Side-chain replacements in a nanobody against an Algoriphagus dehydrogenase

The target was a dehydrogenase from Algoriphagus: MKYLIVFFMMALMAVPEGKSQTSNDRELISKTVQLYFDGMMQRDKAKLRQAFIPEARLIGYRGEDFTLTTFDTWAEATTKGEPRNPAVHKNEIVSIRVQGNAASVETELYWPGIYYYDFLTLMKIDGVWKIVNKSWSEKLL

The starting nanobody, numbered sequentially like the target, was: QLQLVESGGGLVQAGGSMRLSCAASRNIIGLIMGWHRQAPGKQRELVAKIYSKETIYADSVKGRFTISRDNTKNTVYLQMNSLKVEDTAVYYCAATDPFLDETYWGQGTQVTVSS

Predicted starting complex, target first:
Amino acid sequence: MKYLIVFFMMALMAVPEGKSQTSNDRELISKTVQLYFDGMMQRDKAKLRQAFIPEARLIGYRGEDFTLTTFDTWAEATTKGEPRNPAVHKNEIVSIRVQGNAASVETELYWPGIYYYDFLTLMKIDGVWKIVNKSWSEKLL
Amino acid sequence: QLQLVESGGGLVQAGGSMRLSCAASRNIIGLIMGWHRQAPGKQRELVAKIYSKETIYADSVKGRFTISRDNTKNTVYLQMNSLKVEDTAVYYCAATDPFLDETYWGQGTQVTVSS
Repeated sequence: MKYLIVFFMMALMAVPEGKSQTSNDRELISKTVQLYFDGMMQRDKAKLRQAFIPEARLIGYRGEDFTLTTFDTWAEATTKGEPRNPAVHKNEIVSIRVQGNAASVETELYWPGIYYYDFLTLMKIDGVWKIVNKSWSEKLL
Repeated sequence: QLQLVESGGGLVQAGGSMRLSCAASRNIIGLIMGWHRQAPGKQRELVAKIYSKETIYADSVKGRFTISRDNTKNTVYLQMNSLKVEDTAVYYCAATDPFLDETYWGQGTQVTVSS
């Protein structure tokens, strides 16, 4: 009996995958950001609604115009048309930073003729990570 | 649907100048605007493009050509200076909407540079 307890405790100490709440949160945040990518690529508003809160704002320069766009207006615009061609679009997560129920994510989008660098702010709301704000920069390619 | 109409082409002597205009049927904010050209028997090539205050030029036209835009007039310009016979081509206005993943083309305007 004592040897089985000691062996079991040593086996637990040998499991190094100490997935903290932060490590699990990084995986969940990555899934939310993938819904953002897939929603844009597939023209899928339902995926975008799953990734964003409805009150989210998209704030940044569009060319020389400083714009503040509601989620609904932005989602309508980016989901018009046929699915985007994955052979000429590249979307990547650059970094994820998590602190408690708040996070920031940086992404790169290489699209035809234009490059975007995103700054996404996320909150964990009722156990689900949601994008609450997007700002970005643009570069002509 | 976006319509693009070029104007300003014609005949000019080598060393001369010419300005092309491209009028768009709607707001061009958020669009990548550009000029392409196609000489007889050649592939269409980029000449210049503009987005916001950023510009990209083909090496063959750098320092001689200037692209500009007037968002209030929905118009894009190509100022062509120090023209060479090799600049002879049909010049096309193009607009790319990254949200629609679509490129729209004008009908083209002929530019002929005589020696």

All structures and binding effects described here were predicted by computation, and none was measured in the laboratory.

The first candidate carried the nanobody replacements Tyr51Gln in CDR2 and Asp101Trp in CDR3, and was predicted to bind far worse than the starting design, which remained the incumbent. Tyr51 had packed against target Gly63, Ile114, Glu138 and Leu140 and hydrogen-bonded to Glu138 and the Gly63 backbone, while Asp101 had rested on target Arg84. The candidate could not be placed reliably, so its contacts were unknown.

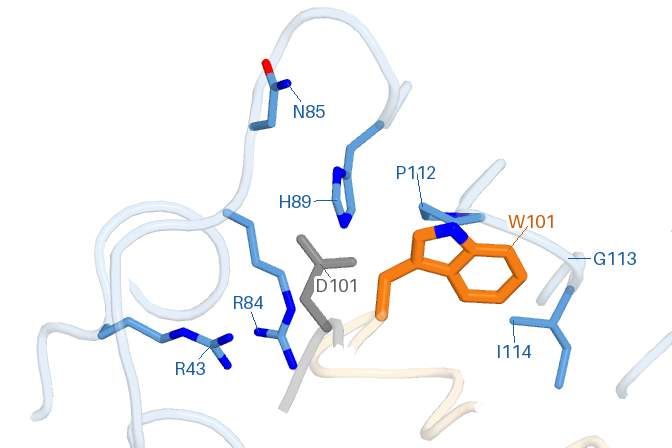
Asp101Trp is overlaid on the earlier pose, with the old side chain gray, the new one orange and target residues, including Arg43, Arg84 and His89, blue. Each close-up shows one of several predicted models, with close polar atoms joined by dashes; a bond that most other predictions lack is treated as absent in the text.

Ile56Val, in CDR2, reduced predicted binding. Isoleucine had touched both Leu140 and Leu141 of the target, whereas valine, one carbon smaller, reached only Leu140. The lost hydrophobic contact probably explained the decline.

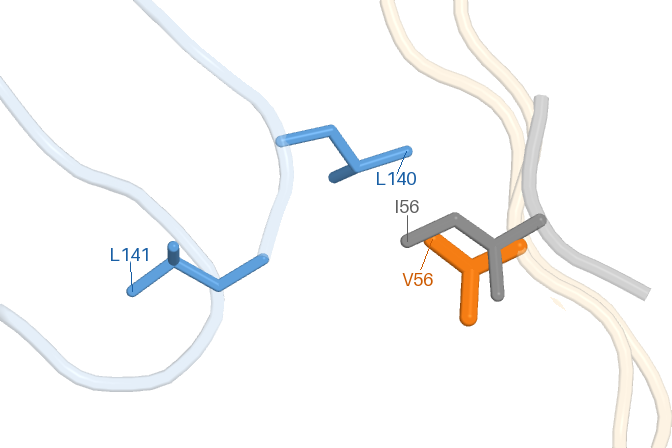
Ile56Val is shown beside target Leu140 and Leu141.

With Glu54Ile in CDR2 and Leu100Ile in CDR3, predicted affinity decreased sharply. Glu54 had hydrogen-bonded to the backbone of target Leu140, which an isoleucine side chain cannot do, and Leu100 had contacted target Arg43 and Lys80. No dependable model of the complex emerged to show which change mattered.

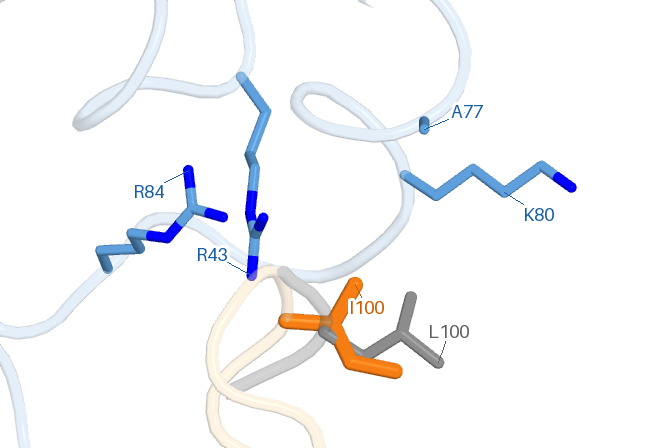
Leu100Ile is superimposed on the earlier pose near target Arg43, Ala77, Lys80 and Arg84.

Thr55Ile in CDR2, together with Asp101Asn, was predicted to destabilize the complex. Either residue at position 55 only grazed target Leu140. Asn101 exchanged packing on target Arg84 for a hydrogen bond to His89. Nearby, binder Pro98 and Phe99 gained some contacts but lost backbone hydrogen bonds to target Arg84 and Arg43, respectively, leaving no clear cause.

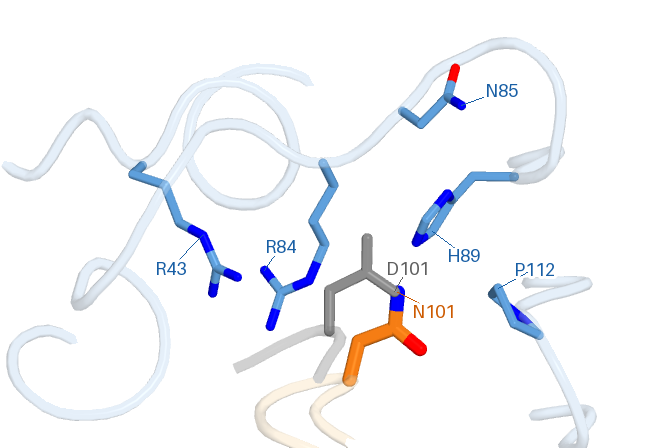
Asp101Asn appears among target Arg43, Arg84, His89 and Pro112.

The CDR2 pair Ser52Gly and Glu54Gln improved predicted binding and was carried forward. Glycine gave up most of serine's contact with target Gly63. Gln54 kept the hydrogen bond to the backbone of target Leu140, added another to that of Glu138 and packed against Lys139. An amide both donates and accepts hydrogen bonds, which may have suited this target strand, although neither replacement was tested alone.

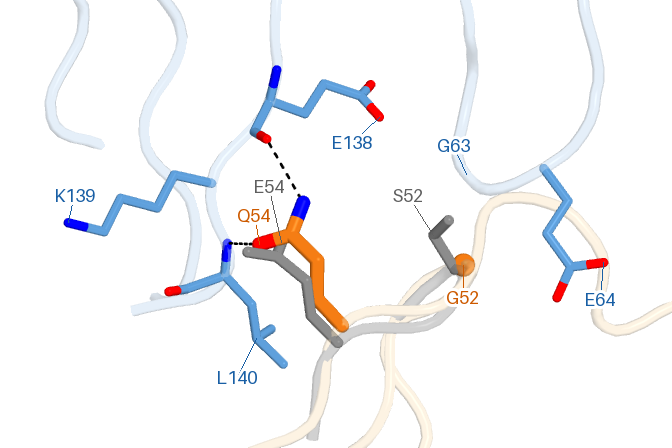
Ser52Gly and Glu54Gln are shown with target Gly63, Glu64, Glu138, Lys139 and Leu140.

In the new incumbent, Tyr51Glu greatly reduced predicted binding. The candidate's position on the target was uncertain, but glutamate presumably sacrificed the ring's packing and would have brought a negative charge close to target Glu138.

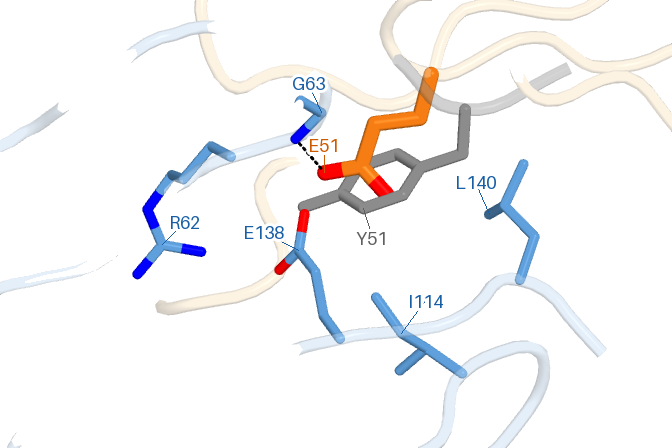
Tyr51Glu is drawn with target Gly63, Ile114, Glu138 and Leu140.

A candidate combining Tyr51Phe and Gln54Asp was predicted to bind much worse. Phenylalanine preserved the ring's packing but, lacking a hydroxyl, lost the hydrogen bonds to target Gly63 and Glu138. The shorter Asp54 still touched target Leu140 but no longer bonded to the strand's backbone. A new salt bridge between binder Arg69 and target Glu64 evidently did not compensate.

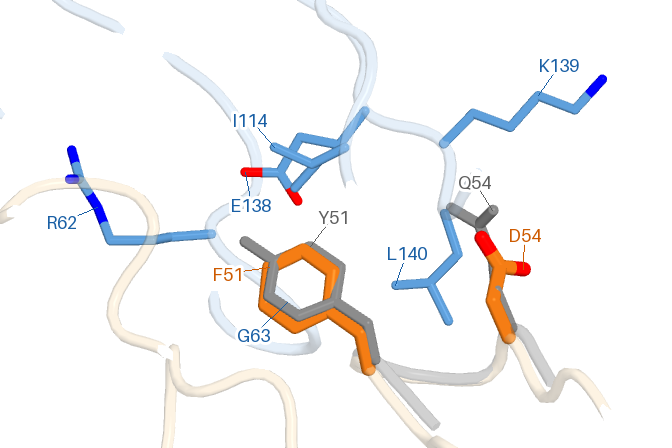
Tyr51Phe and Gln54Asp appear alongside target Gly63, Ile114, Glu138, Lys139 and Leu140.

Pairing Gly52Lys with Ile56Val caused a large decrease in predicted affinity, and no trustworthy binding geometry was found. The valine had already been unfavorable alone, and lysine may have crowded the target loop at Gly63 and Glu64, which glycine had only brushed.

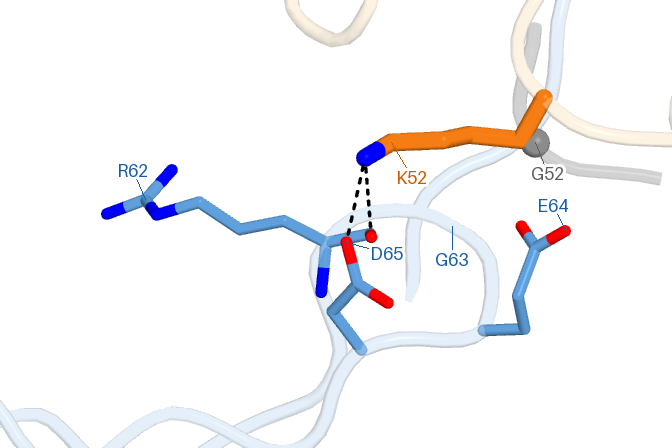
Gly52Lys is shown near target Arg62, Gly63, Glu64 and Asp65.

Lys53Arg and Ile56Asn, both in CDR2, were predicted to destabilize the complex severely. Arg53 added a salt bridge and a backbone hydrogen bond to the existing packing on target Glu64. Asn56 stayed against target Leu140 but traded packing on Leu141 for a bond to its backbone. As with valine, poorer hydrophobic coverage of the leucines was a plausible cause, though the arginine's effect was not isolated.

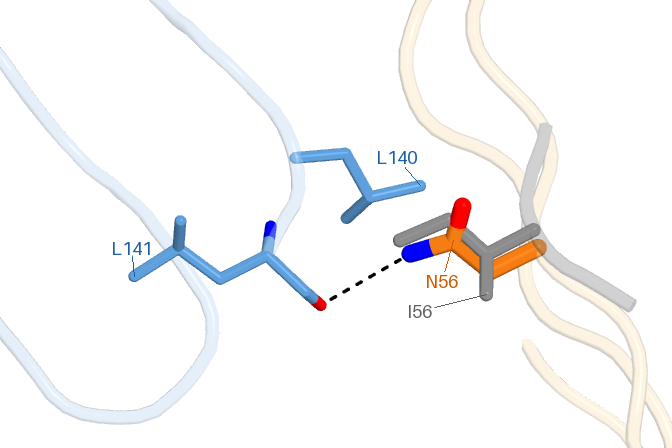
Ile56Asn is drawn next to target Leu140 and Leu141.

Gly52Arg alone strongly reduced predicted binding. Where glycine had made little contact, arginine formed a salt bridge with target Asp65 and a hydrogen bond to the Arg62 backbone, but lay near Arg62's positive charge. Binder Tyr51 lost its hold on target Gly63, and binder Ile29 left target Asp65. Repulsion and disturbed neighbors probably outweighed the new bonds.

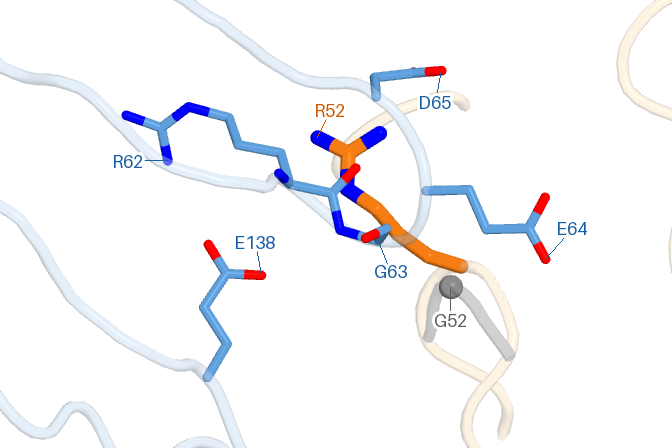
Gly52Arg appears with target Arg62, Gly63, Glu64, Asp65 and Glu138.

When Gly52Thr was combined with Asp101Asn, predicted affinity decreased steeply. Both original residues had touched the target only lightly in the incumbent, and the new complex was too uncertain to interpret. Poor tolerance of bulk at binder position 52 would fit the lysine and arginine results, but the asparagine could also have contributed.

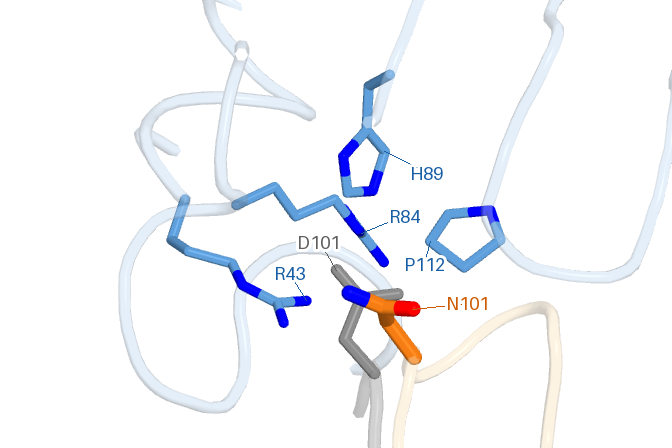
Asp101Asn is shown with target Arg43, Arg84, His89 and Pro112.

The candidate bearing only Tyr51Phe was predicted to bind worse. Its ring met the same target residues, but the hydrogen bonds to Gly63 and Glu138 were gone, suggesting that the hydroxyl mattered in its own right. The decline was smaller than with Gln54Asp included, implying that the aspartate had carried a separate cost.

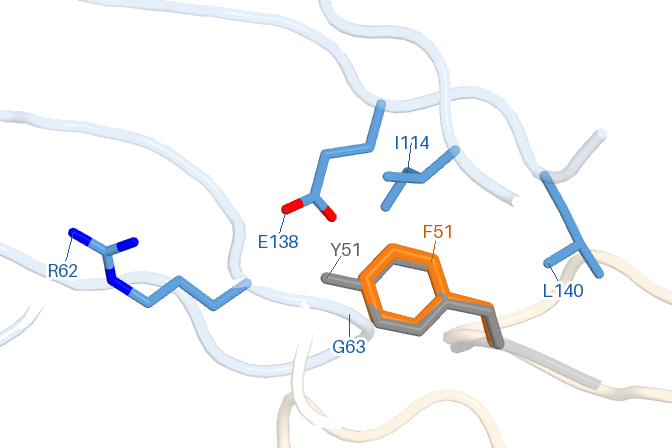
Tyr51Phe is pictured among target Gly63, Ile114, Glu138 and Leu140.

Tyr51Trp with Leu100Phe left predicted binding greatly reduced. Tryptophan retained the packing and the hydrogen bond to target Glu138 and also reached Arg62, but lost the bond to the Gly63 backbone. Phe100 kept leucine's contact with target Lys80, adding packing on Ala77 and a backbone hydrogen bond to Arg43. These contacts did not readily explain so large a decline.

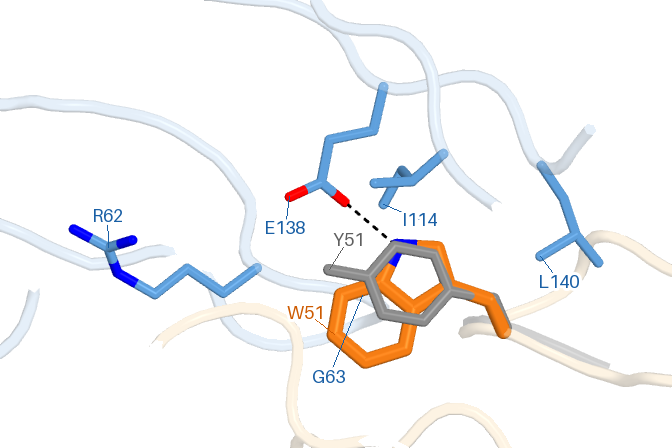
Tyr51Trp is shown with target Arg62, Gly63, Ile114, Glu138 and Leu140.

Asp101Glu increased predicted affinity, and this candidate became the incumbent. Aspartate had only skimmed the target, whereas glutamate packed against target Arg84 and His89, forming a salt bridge with the former and a hydrogen bond with the latter. One extra methylene apparently brought the carboxylate within reach, outweighing the backbone hydrogen bonds lost at binder Pro98 and Phe99.

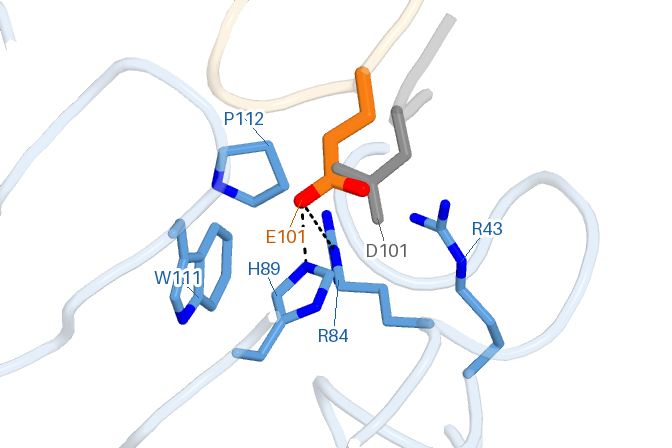
Asp101Glu appears near target Arg43, Arg84, His89 and Pro112.

Together, Leu100Asn and Glu101Tyr were predicted to destabilize the complex markedly. Leucine had been resting on target Ala77, which asparagine scarcely reached. Tyrosine hydrogen-bonded to target Arg84 and His89 and packed on Pro112, but could not supply the salt bridge. The lost charge, the lost hydrophobic contact or both may have been responsible.

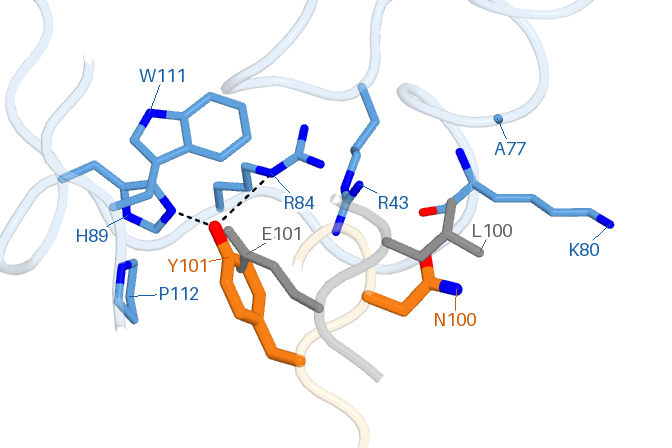
Leu100Asn and Glu101Tyr are drawn with target Ala77, Lys80, Arg84, His89 and Pro112.

A candidate with Gln54Met and Glu101Ile was predicted to bind far worse. It yielded no reliable bound arrangement, but nonpolar side chains could hardly have reproduced the glutamine's bonds to target Glu138 and Leu140 or the glutamate's to target Arg84 and His89.

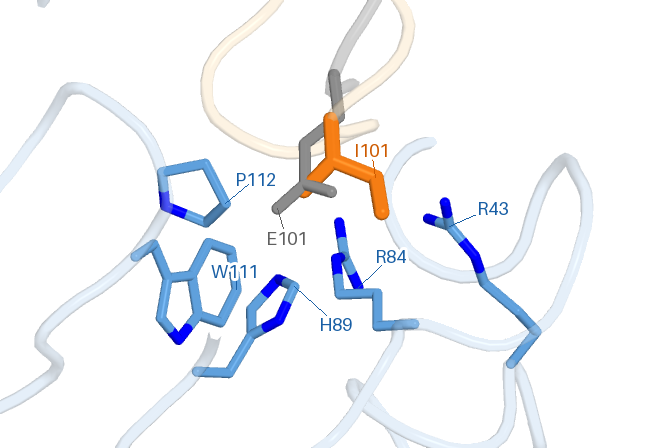
Glu101Ile is pictured beside target Arg43, Arg84, His89 and Pro112.

Ile29Ser in CDR1 and Thr96Phe in CDR3 improved predicted binding, and both were kept. Serine replaced isoleucine's packing on target Asp65 with a hydrogen bond, plausibly a better match for an acidic residue. Phe96 packed against target Pro112, whose ring offers a good surface for an aromatic group, whereas threonine had made no stable contact. The backbones of binder Phe99 and Leu100 also regained hydrogen bonds to target Arg43. Neither replacement could be credited separately.

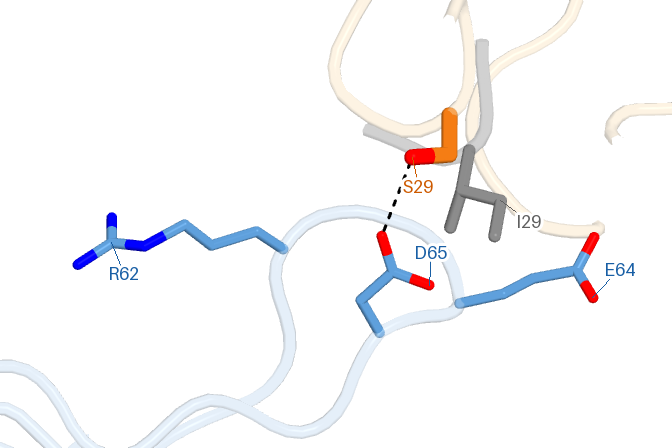
Ile29Ser is shown near target Arg62, Glu64 and Asp65.

The best design overall carried Ile29Ser, Ser52Gly, Glu54Gln, Thr96Phe and Asp101Glu. Its interface was modelled with confidence, and it was predicted to bind far better than the starting nanobody.

Its sequence was: QLQLVESGGGLVQAGGSMRLSCAASRNISGLIMGWHRQAPGKQRELVAKIYGKQTIYADSVKGRFTISRDNTKNTVYLQMNSLKVEDTAVYYCAAFDPFLEETYWGQGTQVTVSS

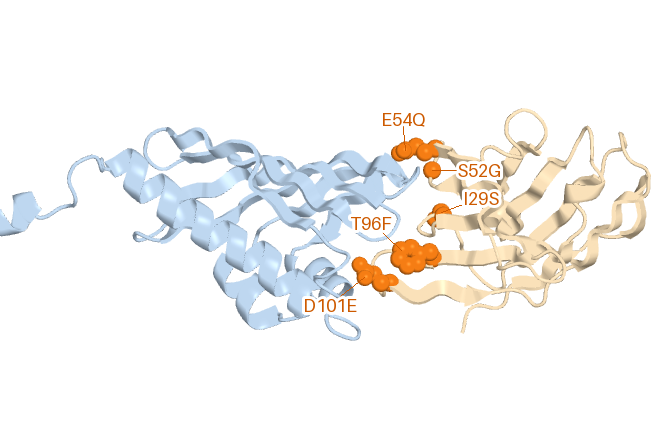
The whole final complex is shown with the target pale blue, the binder pale orange and the side chains that differ from the start as orange spheres.

In CDR2, the predictions favored tyrosine at binder position 51, with its ring against target Ile114 and Leu140 and its hydrogen bonds to Gly63 and Glu138. They also favored glycine at 52 together with glutamine at 54, which bonded to the target backbone at Glu138 and Leu140, and a hydrophobic side chain at 56 large enough to span target Leu140 and Leu141.

In CDR3, they favored an acid at 101 long enough to reach target Arg84 and His89. Binder Phe99, never varied, packed on target Arg62, Trp74, Ala77 and Thr78, while binder Leu100 rested on target Lys80. A small hydrogen-bond donor at binder position 29 and an aromatic ring at 96 were favored as a pair.

The predictions argued most directly against removing the hydroxyl or ring of binder Tyr51, placing arginine at 52 and shortening Ile56. On the weaker evidence of paired replacements, they also discouraged other bulky residues at 52, loss of the amide at 54, replacement of Leu100 and loss of the negative charge at 101.